# Minibinder edits against a Clostridia nucleotidyltransferase

Target nucleotidyltransferase: MIKLANKFDNFNKAVKRLNEANIAYKKNRDDDIYQDALIQRFEFTFELAWKTLREFMTDQGYQLEILSPKGVFAFAYQEGIISNETLWLDMLDSRNLTSHDYGHELAQTIADKISNRFCKELSNLAKYIFEKIK

Starting minibinder: RSFLDLTAEELDRYIAELEADPAAVGRHLRFPDAQVYVRHWEKATDPDRRREIADIHLRNLRDPREYLQ

Folding the sequences together gives this model.
């Protein structure tokens, strides 16, 4: 559907920009602005990710009545759309922690999770959905 | 409160202010995402560094703005 294709296009672009921010983060580890910028990009990309996943499942014929992010991830895992529900829950927790002012140590921990684990998982979902709707 | 909770008008106005003047970082629109750039701005005294901070902030605002209605 046109609605899903537009949401996916925005999500896919956000993943590409997140990966670019990750490259800048890896090159500038001594400069905290790059880690803060990566975290902000992640927050945006994750918001688009779970909403695109929800739209994808609706388009595939799943009857989703009332779903929070946790509900979307549980259902997506049960259906084999994602393989690591715990990682998606960790992304949700990380997004929630960064919605308030955060200290340097927490920022480093979250930025490293984004760089080492979250970017790849978000890219994997984008690839999965693309192959299903192309 | 994230930038995703802002109206398109609020965000467009803030982006235009930042494009015109790096010193506008967080001046007229306060939200958690801007606050991190305010902290970096306040620590920096070098004009080139302040411009860099504003540019990074702008990059993170412009792309998501395109995705809002």
């Amino acid at each position: 559907m046109i609605k899903l294709a537009n949401k996916f296009d925005n999500f896919n672009k956000a993943v590409k920009r997140l990966n670019e921010a990750n490259i800048a983060y890896k090159k500038n580890r001594d400069d905290d602005i790059y880690q803060d910028a990566l975290i902000q990009r992640f927050e945006f990309t994750f918001e688009l990710a779970w909403k695109t996943l929800r739209e994808f499942m609706t388009d595939q014929g799943y009857q989703l009545e009332i779903l929070s992010p946790k509900g979307v991830f549980a259902f997506a895992y049960q259906e084999g759309i994602i393989s690591n529900e715990t990682l998606w829950l960790d992304m949700l927790d990380s997004r929630n922690l960064t919605s308030h002012d955060y200290g340097h140590e927490l920022a480093q921990t979250i930025a490293d999770k984004i760089s080492n684990r979250f970017c790849k998982e978000l890219s994997n979902l984008a690839k999965y959905i693309f192959e299903k709707i192309k | 409160r994230s930038f995703l909770d802002l109206t398109a008008e609020e965000l467009d106005r803030y982006i235009a202010e930042l494009e015109a003047d790096p010193a506008a970082v967080g001046r007229h629109l306060r939200f958690p995402d801007a606050q991190v750039y305010v902290r970096h701005w306040e620590k920096a005294t070098d004009p080139d560094r302040r411009r860099e901070i504003a540019d990074i902030h702008l990059r993170n605002l412009r792309d998501p703005r395109e995705y809002l209605q």

Binding was never measured; all structures and outcomes described here are computed predictions.

## P32M

The first mutant replaced binder Pro32, a helix 3 residue that only grazed target Ser99. Introducing P32M gave looser predicted binding, so the starting design remained the template. Methionine made the same marginal contact despite its longer reach, and the contacts did not explain the loss.

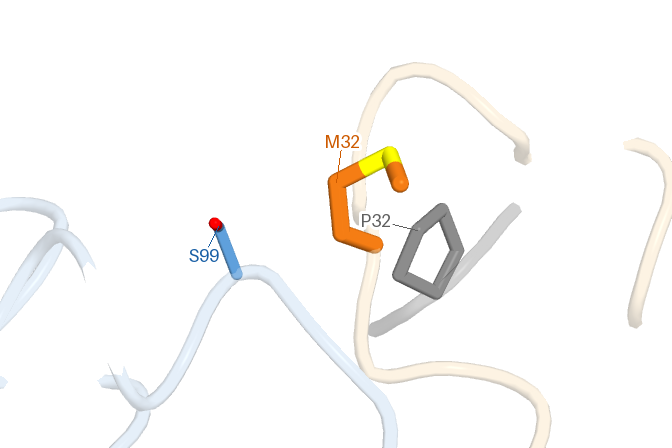
P32M beside target Ser99, with the old side chain gray, the new one orange and the target blue. In every panel, a dashed line is a polar contact in that particular model; the text goes by what most predictions agree on, which may be fewer bonds.

## F3L + D33T

Binder Phe3, in a loop, lay against target Phe44. Binder Asp33, in helix 3, made a backbone hydrogen bond to target Gln40 and sat near the like-charged target Glu43. This mutant's predicted affinity was lower than the template's.

The binder shifted, leaving its Leu3 just brushing target Arg17 and Glu20. Thr33 hydrogen-bonded to target Glu43 and packed against target Tyr102, but binder Leu4 lost target Glu47. Poorer loop packing may have outweighed the relief of charge repulsion.

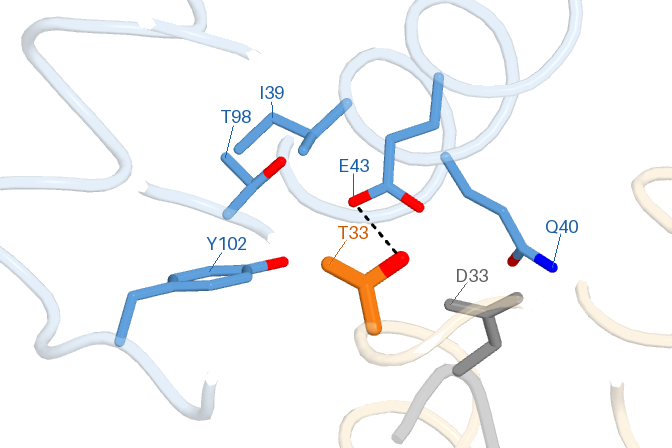
D33T with target Ile39, Gln40, Glu43, Thr98 and Tyr102.

## P32T + H40K

In binder helix 3, Pro32 skimmed target Ser99, while His40 rested on target Asp32 and Ile33 and hydrogen-bonded to target Asp36. The pair produced much weaker predicted binding, and the binder could not be placed reliably. Lysine's charge would seem to suit this acidic patch, so the histidine ring's shape may have mattered, though neither edit was tested alone.

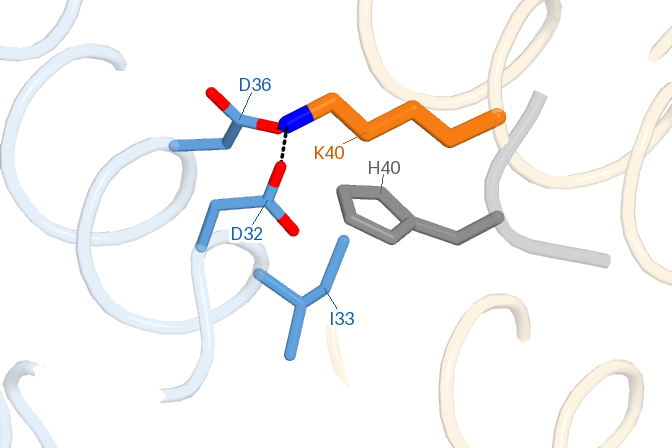
H40K with target Asp32, Ile33 and Asp36.

## R49H + Y67V

In binder helix 4, Arg49 formed a salt bridge with target Asp31, and Tyr67 lay across target Asn10, Lys13, Phe44 and Leu48. The takeaway was that predicted binding deteriorated sharply. No dependable arrangement of the complex emerged. Histidine is short and mostly neutral, and valine covers less surface than tyrosine, so the edits may have loosened both ends of the helix.

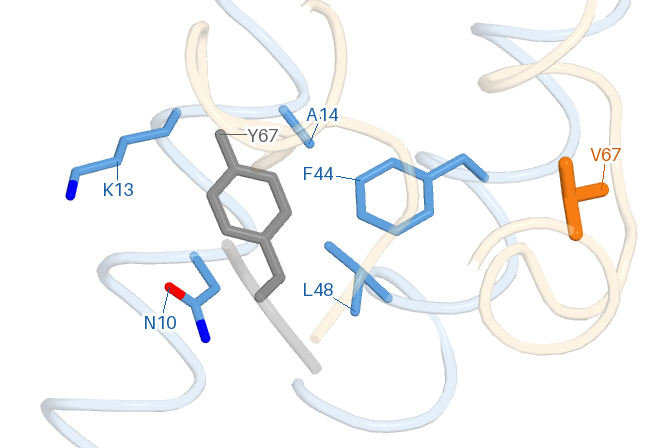
Y67V laid onto the template's pose, with target Asn10, Lys13, Ala14, Phe44 and Leu48.

## R49K + Y67L

This mutant again edited binder Arg49, the partner of target Asp31, and binder Tyr67, which covered target Phe44 and Leu48. Once both edits were in the sequence, predicted affinity was lower.

Lys49 kept the salt bridge, and Leu67 touched target Asn10, Ala14 and Phe44, with a backbone hydrogen bond to Asn10. However, the binder moved, and its Phe3 left target Phe44. Retaining charge and more hydrophobic bulk may explain why the loss was milder than with R49H + Y67V.

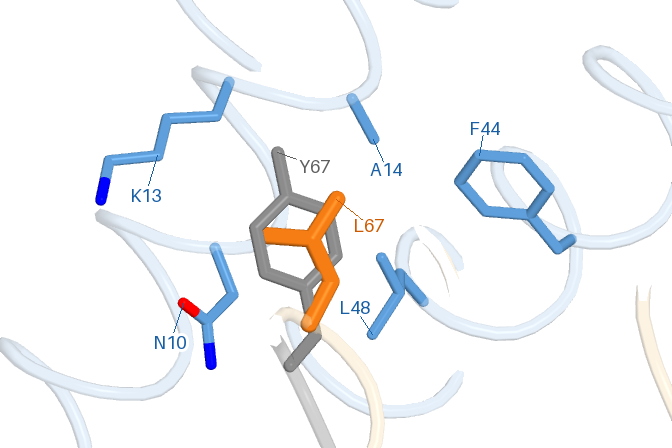
Y67L with target Asn10, Lys13, Ala14, Phe44 and Leu48.

## D33L + R49Y

Binder Asp33 had bonded through its backbone to target Gln40, close to target Glu43, and binder Arg49 had paired with target Asp31. The predicted binding verdict was unfavorable. Leu33 leaned on target Gln40, while Tyr49 hydrogen-bonded to target Asp31 and touched target Ile33. The added packing perhaps did not repay the lost salt bridge and backbone bond.

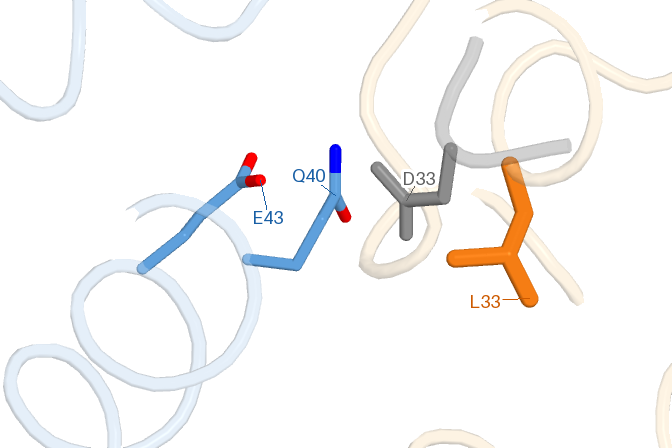
D33L with target Gln40 and Glu43.

## Y37R

Binder Tyr37, in helix 3, packed against target Ile33 and Gln40 and hydrogen-bonded to the latter. Introducing Y37R loosened predicted binding.

Arg37 kept the bond to target Gln40 and gained a salt bridge with target Asp36, but gave up target Ile33. Binder His40 also lost its bond to that aspartate, and binder Asp33 and Asn60 each lost hydrogen bonding. The new charge pair probably came at the expense of an existing network.

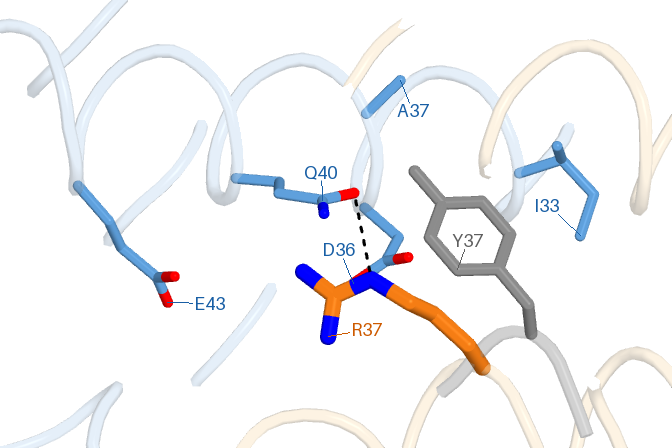
Y37R with target Ile33, Asp36, Ala37, Gln40 and Glu43.

## F3L + D63E

Binder Phe3 touched target Phe44, and binder Asp63, in helix 4, formed salt bridges with target Arg17 and Arg41. Predicted affinity was far higher than the template's, and this mutant became the template.

Here Leu3 stayed on target Phe44. Glu63 kept the salt bridges and also packed against the arginines, suggesting that its extra methylene let it settle against them. Neither edit was isolated, so the gain belonged to the pair.

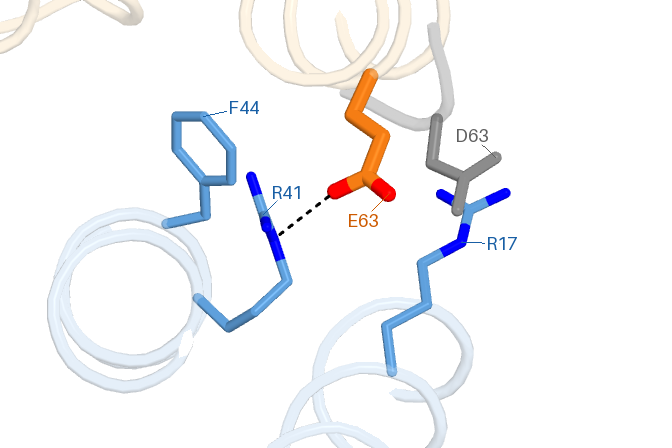
D63E with target Arg17, Arg41 and Phe44.

## P64A

Binder Pro64 sat in helix 4 against target Phe44. P64A produced tighter predicted binding and was carried forward. Ala64 kept that contact, although binder Glu63 lost its salt bridge to target Arg17. The contacts offered no clear explanation; alanine, which has the backbone NH that proline lacks, may simply have suited the helix better.

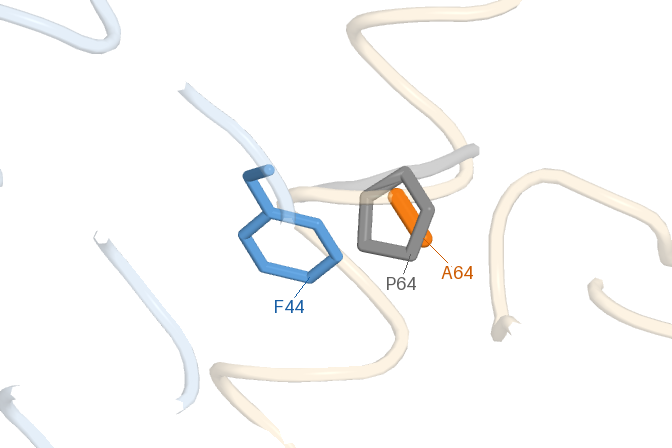
P64A with target Phe44.

## R49Y + Y67V

Binder Arg49 now touched target Ile33 as well as Asp31. Binder Tyr67 covered target Asn10, Ala14, Phe44 and Leu48, and hydrogen-bonded to target Arg17 and, through its backbone, Asn10. The takeaway was a steep deterioration in predicted binding.

Tyr49 retained only target Ile33, Val67 lost target Ala14 and the hydrogen bonds, and binder Leu3 came off target Phe44. Nonpolar contact alone seemed insufficient to anchor helix 4.

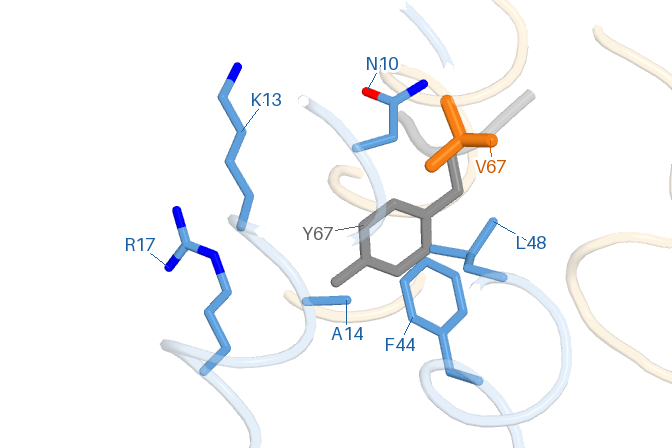
Y67V with target Asn10, Lys13, Ala14, Arg17, Phe44 and Leu48.

## D33T

Binder Asp33 still faced the negative charge of target Glu43. With D33T alone in the sequence, predicted affinity was about unchanged, and the template kept aspartate. Thr33 hydrogen-bonded to target Glu43 and packed against target Gln40. Since this apparently better match made little difference, the repulsion had probably cost little.

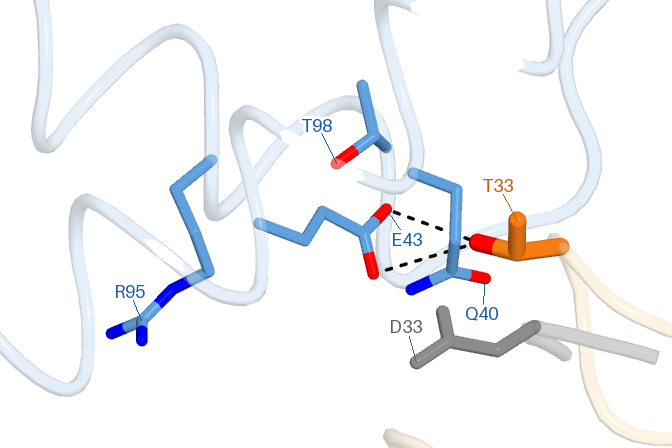
D33T with target Gln40, Glu43, Arg95 and Thr98.

## L3N + R49E

Binder Leu3 rested on target Phe44, and binder Arg49 engaged target Asp31 and Ile33. The predicted binding verdict was strongly unfavorable, with no trustworthy placement of the binder. Glutamate would be expected to repel target Asp31, and polar asparagine is a poor partner for a phenyl ring; either or both could have been responsible.

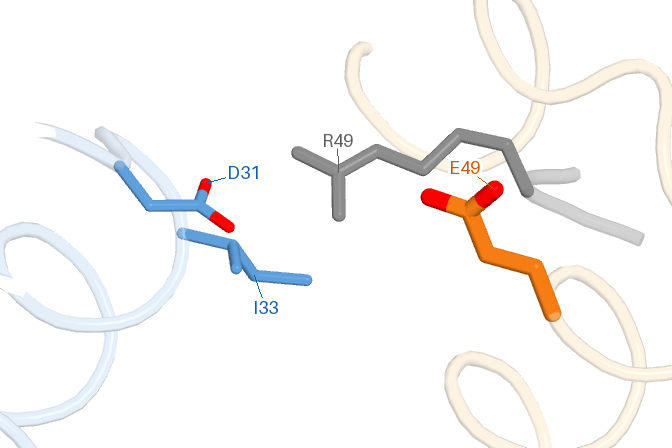
R49E with target Asp31 and Ile33.

## D33E + R49P

This mutant lengthened binder Asp33, near target Glu43, and replaced binder Arg49, which contacted target Asp31 and Ile33. Introducing the pair gave much looser predicted binding.

Glu33 made a backbone hydrogen bond to target Gln40, but Pro49 found no lasting partner, and binder Tyr37 lost its bonds to the target backbone. The missing salt bridge and proline's strain on a helix were plausible causes.

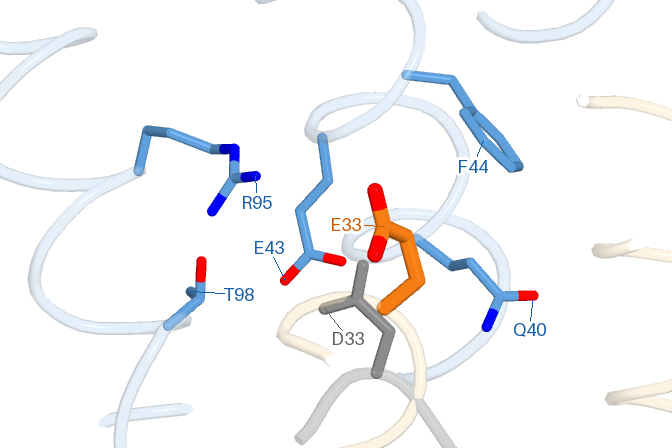
D33E with target Gln40, Glu43, Phe44, Arg95 and Thr98.

## N60M

Binder Asn60, in helix 4, touched target Gln40 and hydrogen-bonded to target Arg41. The mutant's predicted affinity was similar to the template's, and the edit was not kept. Met60 spread over target Ala37, Gln40, Arg41 and Phe44. Broader packing appeared to balance the lost hydrogen bond.

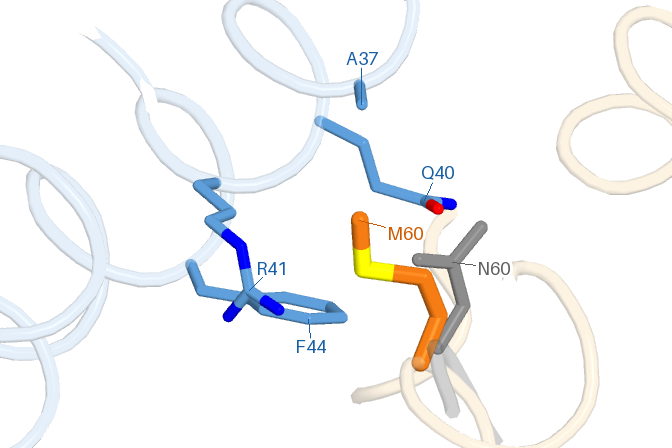
N60M with target Ala37, Gln40, Arg41 and Phe44.

## L3Y + I53V

Binder Leu3 lay on target Phe44, while binder Ile53, in helix 4, scarcely reached target Ile33. Together the edits produced tighter predicted binding, and both entered the template.

Tyr3 contacted target Gln40 as well as Phe44, Val53 remained peripheral, and binder Glu63 regained its salt bridge to target Arg17. The ring's wider coverage was a plausible reason, although a contribution from valine could not be excluded.

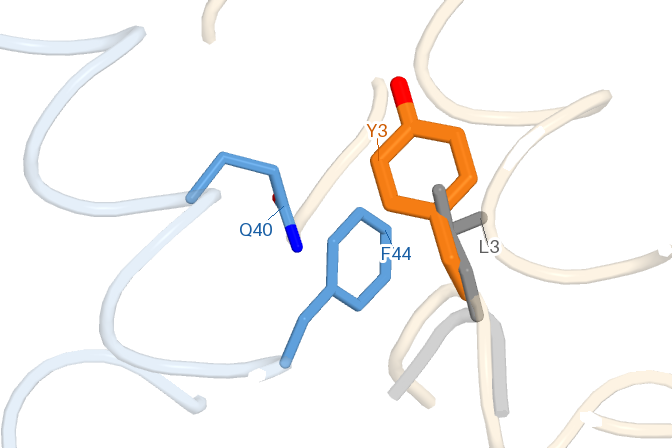
L3Y with target Gln40 and Phe44.

## Y3L + N60E

Binder Tyr3 spanned target Gln40 and Phe44, and binder Asn60 hydrogen-bonded to target Arg41. Once these edits were in place, predicted affinity was lower, so the template stood.

Glu60 gained a salt bridge with target Arg41 and packed against target Gln40. However, Leu3 reached only target Phe44, which binder Glu63 no longer touched. Losing the ring, or crowding another acid around target Arg41, may have outweighed the new bridge.

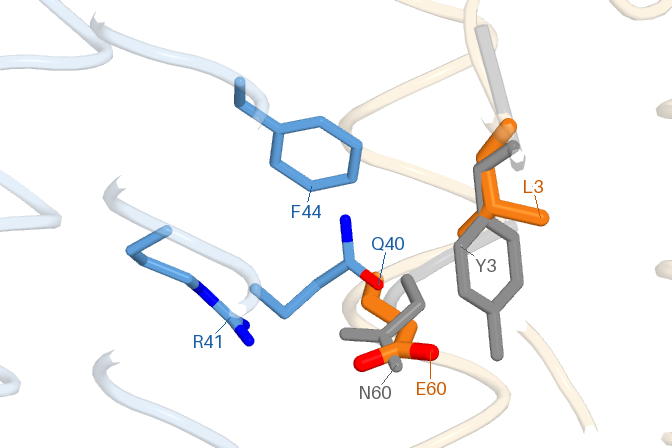
Y3L + N60E with target Gln40, Arg41 and Phe44.

## F3Y + I53V + D63E + P64A

The best design came from the L3Y + I53V mutant. It had a confidently modelled interface and was predicted to bind far better than the starting minibinder.

Final sequence: RSYLDLTAEELDRYIAELEADPAAVGRHLRFPDAQVYVRHWEKATDPDRRREVADIHLRNLREAREYLQ

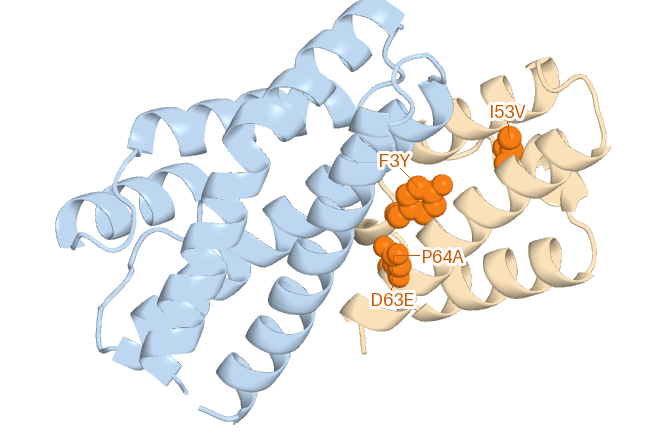
The final complex, with the target pale blue, the binder pale orange and the side chains of F3Y + I53V + D63E + P64A as orange spheres.

The predictions favored hydrophobic cover around target Phe44, supplied by binder Tyr3, Leu4, a helix-friendly Ala64 and a large, hydrogen-bonding Tyr67. They also favored complementary charges: binder Glu63 and Glu66 faced the basic patch of target Lys13, Arg17 and Arg41, while binder Arg49 and Arg39 paired with target Asp31 and Asp101, respectively. Binder His40 and Ile56 covered target Ile33, with the histidine also bonding to target Asp36.

Every mutant that replaced binder Arg49, Tyr67 or His40 fared worse, though always alongside another edit. Methionine at binder position 32 and arginine at 37 were disfavored on their own, whereas threonine at 33 and methionine at 60 were tolerated without gain. Overall, the predictions favored preserving existing charge pairs and refining the packing around them over adding salt bridges to target residues that already had partners.